Shaping a nanobody to the N-terminal helix and neighbouring strand of a bacterial dehydratase

The binder covers a compact patch on its target, made of one face of the N-terminal helix, the loop that follows it and the start of the next strand. Nonpolar side chains lie in the middle of this patch, with acidic and polar ones around them. The target is 4a-hydroxytetrahydrobiopterin dehydratase from Alphaproteobacteria, an enzyme that helps recycle the tetrahydrobiopterin cofactor. The binder is a nanobody, and its residues are numbered straight along the chain. Structures and binding outcomes alike were computed here; none was measured.

Target sequence: MNEKLLSYFLENNWEVRSDNKTALKVFKFKDFKCAFSWMILLAFVSENQNHHPEWKNVYNKIEVTLTTHDLGMLSERDVNLAKEMDKEFEKYIQKV
Starting nanobody: QVQLQESGGGLVMTGGSLRLSCAVSGRTDSIAFAAWFRQAPGKEREFVSGMLLETGYSYSADSVKDRFTISRDKTKNTVYLQMNSLKPEDTAVYYCAAIAKDKRFNSRRTESYDYWGQGTQVTVSS

This is the structural model for those sequences.
């Protein structure tokens, strides 16, 4: 049950809690333009999924926290959004 | 308090197998996640394999995922690492580590781990 929700986060470098309440990841970009463009893209993704992150941007870093507020814990919606965040982020680091 | 003690290390030929044990004592019900790390000379400790103790969900680093398996014996409070098809690059000190319940953690980062064993040497020779 909850093990499937945590498996994605554990394997993809997210910080988790054993009680399944939240998952957190810091995305670091080359510069502010990259960070903000990724954030804009994911804002559109979040709106399309009707599921929105808690997040903040400081220059080239975006800290994201995922949870499903009406449940007080993680849900499949958080996994679906995390997958898109990681997928789009890979495009920014693919050049190595 | 939780104490971890590794055993089972030693010398093995390329292609061989070893099973490491990590005896867990003290407040063993206060642990959420257990893992194995390794450190080769001149390198940083790296994640090898880990397990959520409540559910038994486990995974291994890509470099070893087809060869190394973490497991647990609840009745003995012991965590194992089965290492098969060993290669010279697997030579390292292997550490057992654990994360307490009710905190946020990234299982791949050493900073997340509250408890560490003293390590056991594994040497894989040609």

In the starting model, the binder's CDR2 lay along the target helix, with L52 on L6 and L10, and Y57 and Y59 reaching L10 and E11. In CDR3, F105 sat on the target's L10 and V16, R104 paired with E15, and N106 hydrogen-bonded to N13. Each design below changed the current lead, meaning the best version up to that point.

The first design carried the swap R108W, near the end of CDR3. Once it was in the sequence, predicted affinity was higher, and this became the current lead. R108 had made only marginal contact with the target's E11 and N13. W108 packed against both, and its side chain hydrogen-bonded to the backbone of L10, while Y59 gave up its own bond there. The likely benefit is a broad aromatic surface where a charged chain had found little to hold.

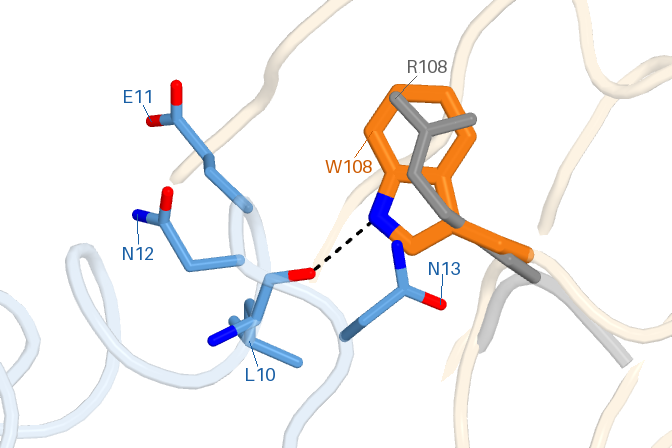
Close-up of R108W, with the old side chain in gray, the new one in orange and the target's L10, E11, N12 and N13 in blue. The close-ups each come from a single predicted structure, whose polar contacts are dashed; the discussion ignores those that don't recur across predictions.

The next design paired A32V in CDR1 with L52I in CDR2. A quick pass on the pair: it seemed to help binding, by prediction, and both swaps were carried forward. V32 now packed on the target's M1 and S18, where A32 had only grazed S18. I52 kept M1 and L10 and exchanged L6 for E3, and F105 also gained M1. A few contacts from T55, Y57 and R104 were lost. Added nonpolar contact around M1 probably helped, but the two swaps were not separated.

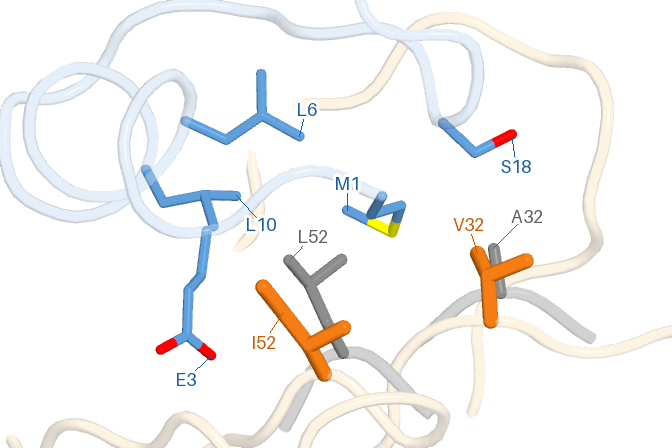
Close-up of L52I and A32V, with the target's M1, E3, L6, L10 and S18.

Then came F105Y with W108F, both in CDR3. With the two installed, the binder was predicted to prove far inferior, so the lead stood. Y105 kept its backbone pairing with the target's V16 but left M1 and L10 for R17, S18 and N20. F108 still touched L10 and E11, but lost N13 and the hydrogen bond to the L10 backbone, which a phenylalanine side chain cannot make. R104 gained a salt bridge with E63, evidently too little to compensate. The pair leaves open which swap did more harm.

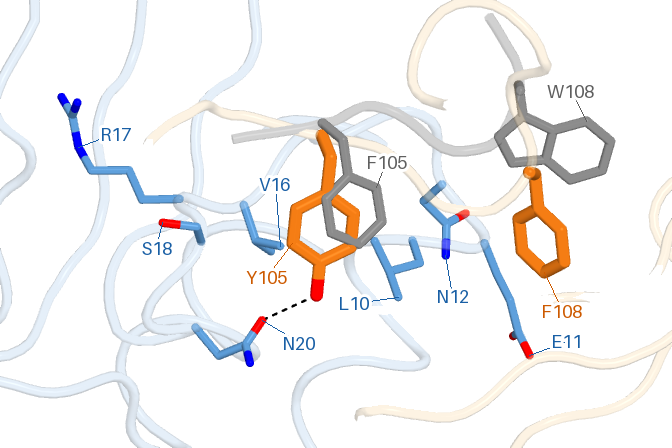
Close-up of F105Y and W108F, with the target's L10, E11, N12, V16, R17, S18 and N20.

N106E changed a polar CDR3 residue to an acidic one. The variant's predicted affinity for the target decreased sharply, and N106 was kept. In the lead, N106 hydrogen-bonded to both the side chain and the backbone of the target's N13 and packed beside E15. The model could not place the variant with confidence, so there are no new contacts to read. One plausible reason is repulsion between the new negative charge and E15.

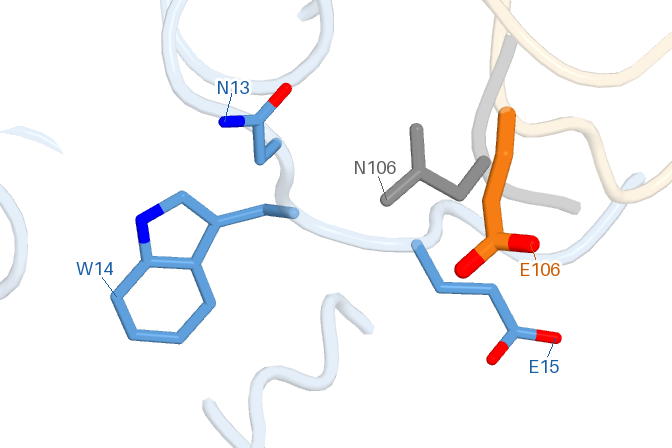
Close-up of N106E, with the target's N13, W14 and E15.

Y57L replaced a CDR2 tyrosine with leucine. Binding-wise, the variant was badly impaired in the prediction, and the lead was unchanged. Y57 had rested on the target's E3 and S7 and hydrogen-bonded to E11. Leucine is nonpolar and cannot make that bond, which probably matters among such polar neighbours. The variant's own pose was too uncertain to show more.

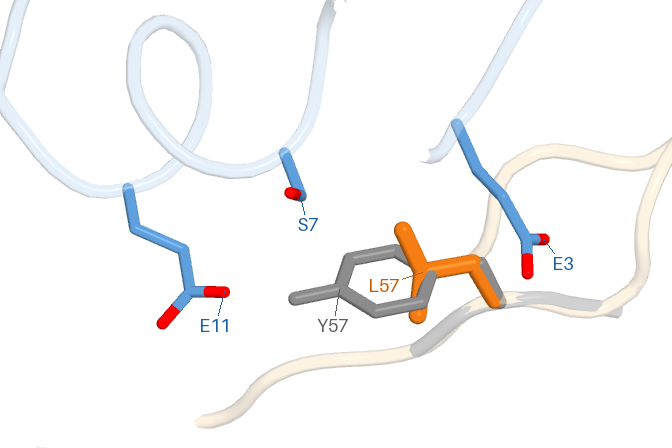
Close-up of Y57L, the variant laid onto the earlier design's pose, with the target's E3, S7 and E11.

S107D put an acid in the middle of CDR3. Once it was in the sequence, predicted affinity was much lower, and S107 stayed. That serine made only light contact with the target's L10, so the lead's contacts do not explain so large a drop, and the variant gave no reliable pose. Perhaps this spot has little room for a larger, charged side chain.

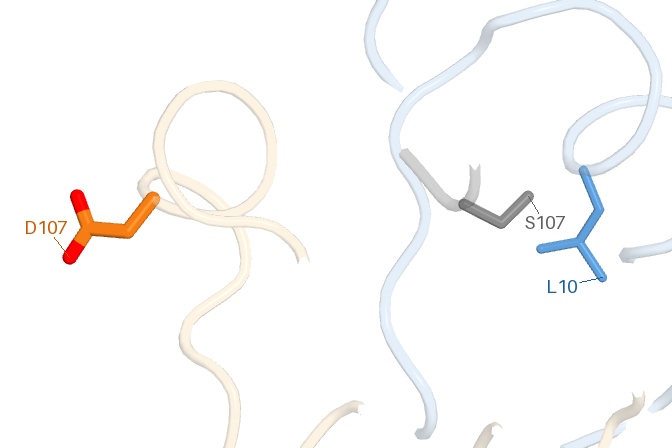
Close-up of S107D, the variant laid onto the earlier design's pose, with the target's L10.

F105I tested a branched aliphatic in place of the CDR3 phenylalanine. A quick pass on it: it seemed to hurt binding severely, according to the model, and F105 was retained. I105 kept L10 and the backbone pairing with V16, but no longer packed on M1 or the V16 side chain. V32 also lost M1 and S18, and R104 ended up near the like-charged R17. Isoleucine, smaller and not aromatic, probably fills this nonpolar site less well.

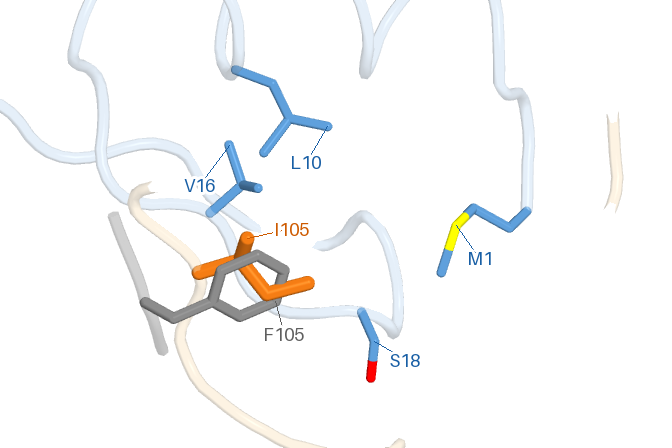
Close-up of F105I, with the target's M1, L10, V16 and S18.

The next design joined T55I in CDR2 to S107R in CDR3. With both installed, the binder was predicted to prove far inferior, and neither was kept. T55 had hydrogen-bonded to the target's E3, a bond that isoleucine's side chain cannot make. S107 had only brushed L10. No dependable pose emerged, and the pair alone cannot divide the blame.

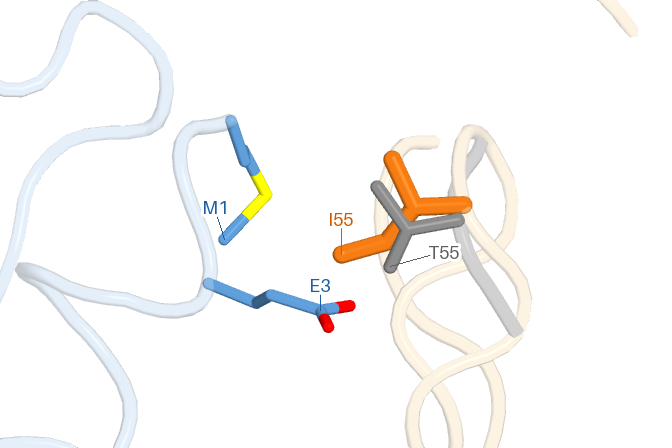
Close-up of T55I, the variant laid onto the earlier design's pose, with the target's M1 and E3.

S107R was then tried by itself. The variant's predicted affinity for the target decreased greatly, so the lead kept its serine. This swap was therefore enough to cause a large loss without T55I, whose own effect remains unknown. Arginine and aspartate carry opposite charges, yet both failed here in the model. That points to bulk or charge in general, rather than its sign, though no confident contacts were available to confirm it.

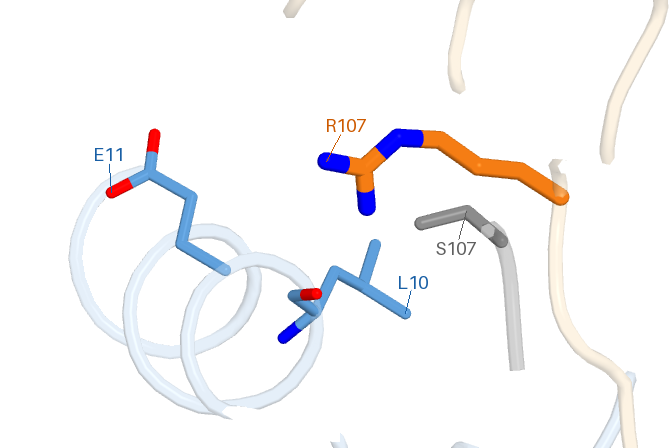
Close-up of S107R, with the target's L10 and E11.

R104H exchanged one CDR3 nitrogen-bearing side chain for a smaller one. Binding-wise, the variant was predicted to be essentially unchanged, and the lead kept R104. Both residues packed on the target's L24 and hydrogen-bonded to T22. The arginine also lay against E15, whereas the histidine lay against R17. The shared contacts may be why the swap was tolerated.

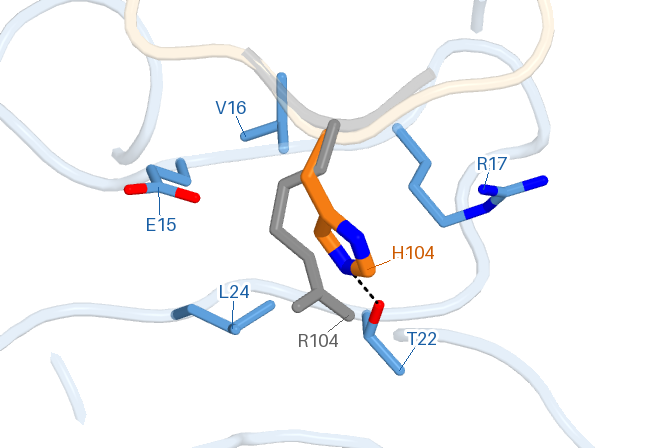
Close-up of R104H, with the target's E15, V16, R17, T22 and L24.

Y59N replaced a CDR2 aromatic with a small polar residue. Once it was in the sequence, predicted affinity was much lower, and Y59 remained. Y59 had packed on the target's L10 and E11. Asparagine offers far less nonpolar surface to L10, a likely reason for the loss, although the variant's position was not modelled confidently.

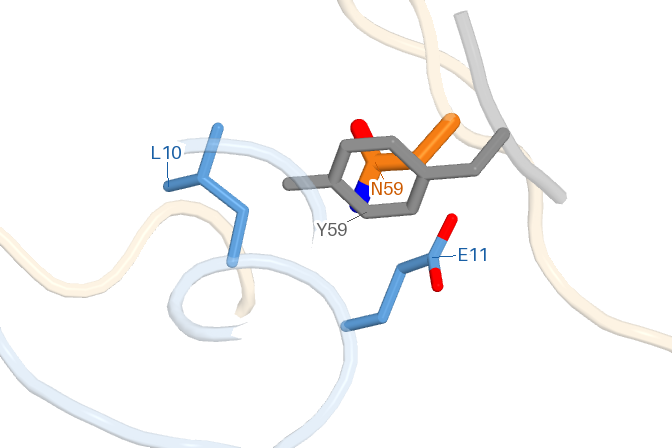
Close-up of Y59N, with the target's L10 and E11.

V32L and F105L placed leucines in CDR1 and CDR3 together. A quick pass on the pair: it seemed to hurt binding badly in the prediction, and both original residues stayed. V32 had packed on the target's M1 and S18, and F105 on M1, L10 and V16. Losing the aromatic ring at 105 may have contributed, but the swaps were not separated and the pose was unreliable.

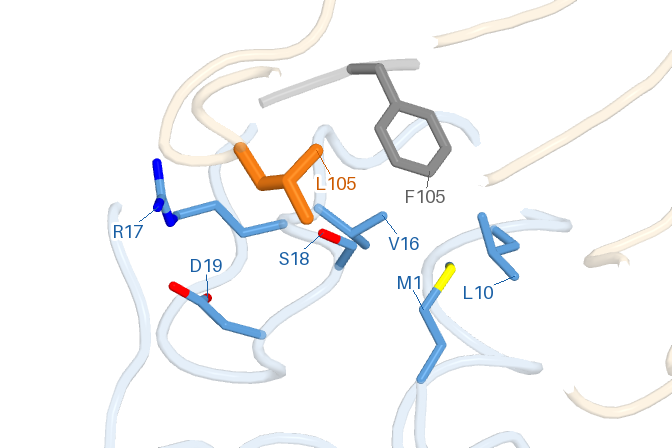
Close-up of F105L, the variant laid onto the earlier design's pose, with the target's M1, L10, V16, R17, S18 and D19.

K103L and F105V changed neighbouring parts of CDR3. With them installed, the binder was predicted to prove far inferior, and the lead did not change. K103 had made only slight contact with the target's V16, R17 and S18, while F105 filled the nonpolar site beside it. Valine is much smaller than phenylalanine, which may explain part of the loss. The share due to K103L cannot be told.

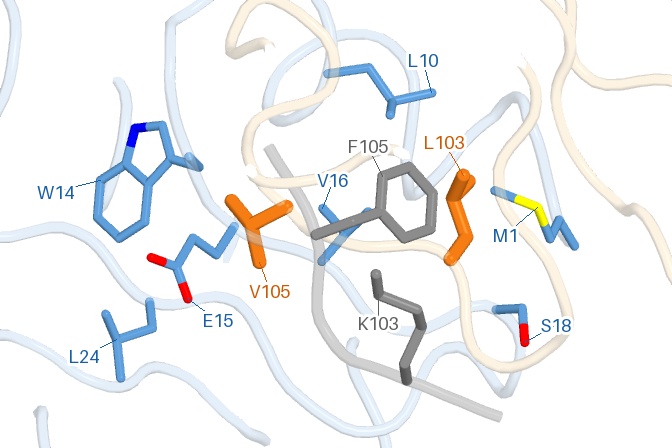
Close-up of F105V and K103L, the variant laid onto the earlier design's pose, with the target's M1, L10, W14, E15, V16, S18 and L24.

F105Y returned, this time without W108F. The variant's predicted affinity for the target decreased plainly, though less severely than for the earlier pair, and F105 was kept. Y105 held L10, V16 and the backbone pairing, and added S18, but it lost M1. V32 and I52 lost M1 too. The extra hydroxyl probably suits this nonpolar site poorly, even with the aromatic ring preserved.

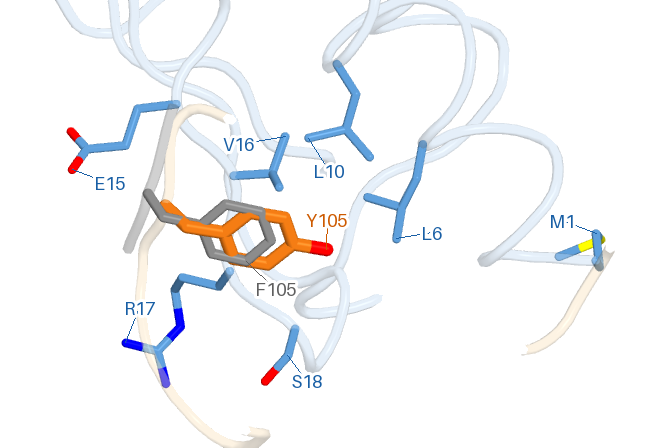
Close-up of F105Y, with the target's M1, L6, L10, E15, V16, R17 and S18.

I52R and W108L altered CDR2 and CDR3 at once. Binding-wise, the variant was predicted to be severely impaired, and the lead kept I52 and W108. I52 had packed on the target's M1, E3 and L10, and W108 on E11 and N13 with its bond to the L10 backbone. Leucine cannot make that side-chain bond, and arginine brings charge to a largely nonpolar contact. Either could have done the damage, and no trustworthy pose decided between them.

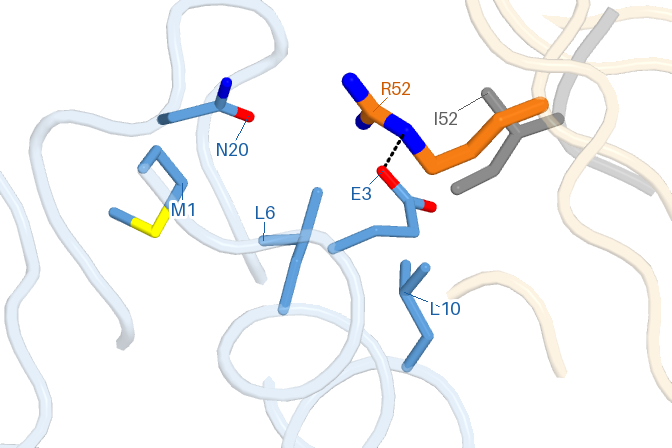
Close-up of I52R, with the target's M1, E3, L6, L10 and N20.

Y59F in CDR2 was combined with K103S in CDR3. Once both were in the sequence, predicted affinity was higher, and the pair entered the lead. F59 kept the packing on the target's L10 and E11. S103 made backbone hydrogen bonds to S18, where K103 had made only loose contact, while V32 lost its packing on S18. The new backbone bonds may have helped, but the gain belongs to the pair.

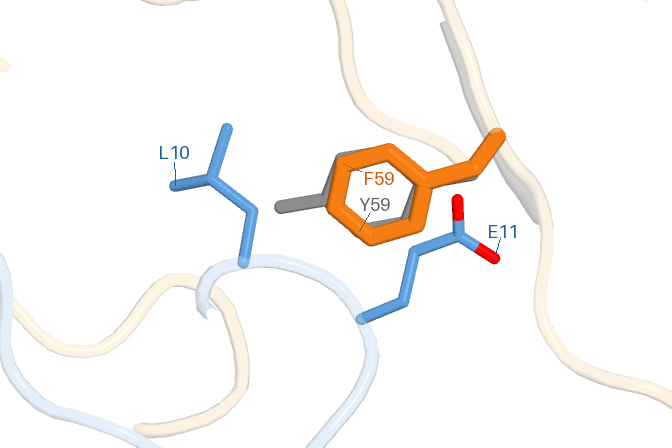
Close-up of Y59F, with the target's L10 and E11.

F59Y, which restored the earlier tyrosine, was joined to F105R. A quick pass on the two: they seemed to hurt binding severely, by prediction, and the lead was left as it was. F105 had packed on the target's M1, L10 and V16. A charged arginine is a poor match for that nonpolar site, the likelier problem, since tyrosine at 59 had served in earlier leads. The pose was not resolved well enough to check.

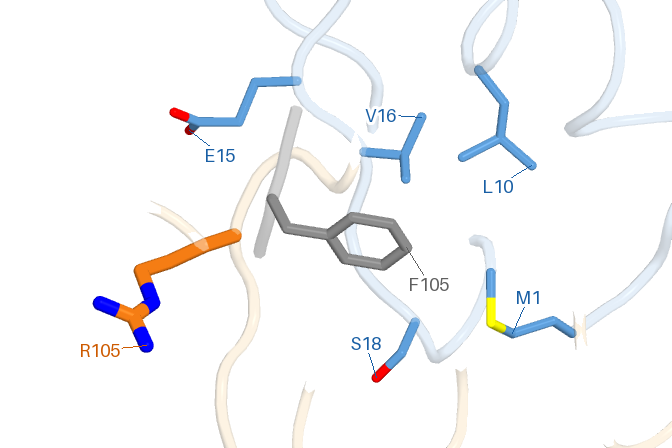
Close-up of F105R, the variant laid onto the earlier design's pose, with the target's M1, L10, E15, V16 and S18.

The best design overall was therefore the one that carried A32V, L52I, Y59F, K103S and R108W together, and it was predicted to bind far better than the start.

Final nanobody: QVQLQESGGGLVMTGGSLRLSCAVSGRTDSIVFAAWFRQAPGKEREFVSGMILETGYSFSADSVKDRFTISRDKTKNTVYLQMNSLKPEDTAVYYCAAIAKDSRFNSWRTESYDYWGQGTQVTVSS

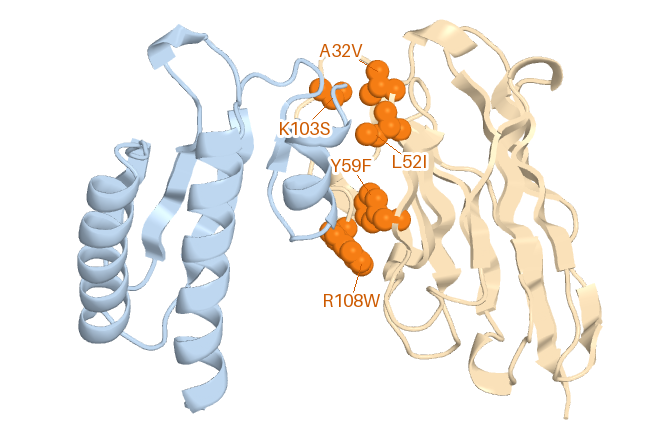
The whole final complex, with the target in pale blue, the binder in pale orange and the side chains that differ from the start as orange spheres.

The predictions favor a binder that fills the nonpolar centre of this site and meets its polar rim with matched hydrogen bonds. Position 105 carries much of the interface and wants phenylalanine, set against the target's M1, L10 and V16. Tyrosine and isoleucine each lost ground there alone, and leucine, valine and arginine failed in combinations. Position 59 wants an aromatic: tyrosine and phenylalanine both served, while asparagine did not. Tryptophan suits 108, where it covers E11 and N13 and bonds to the helix backbone; phenylalanine and leucine appeared there only in losing pairs.

At the rim, keep Y57 for E11 and N106 for N13, and keep 107 a small serine, since both charged replacements failed. Position 104 is more forgiving, accepting arginine or histidine. Valine at 32, isoleucine at 52 and serine at 103 all belong to favored pairs, so their separate worth is less certain. Above all, the predictions advise against placing charge in the nonpolar centre, or an acid at 106 beside the target's E15.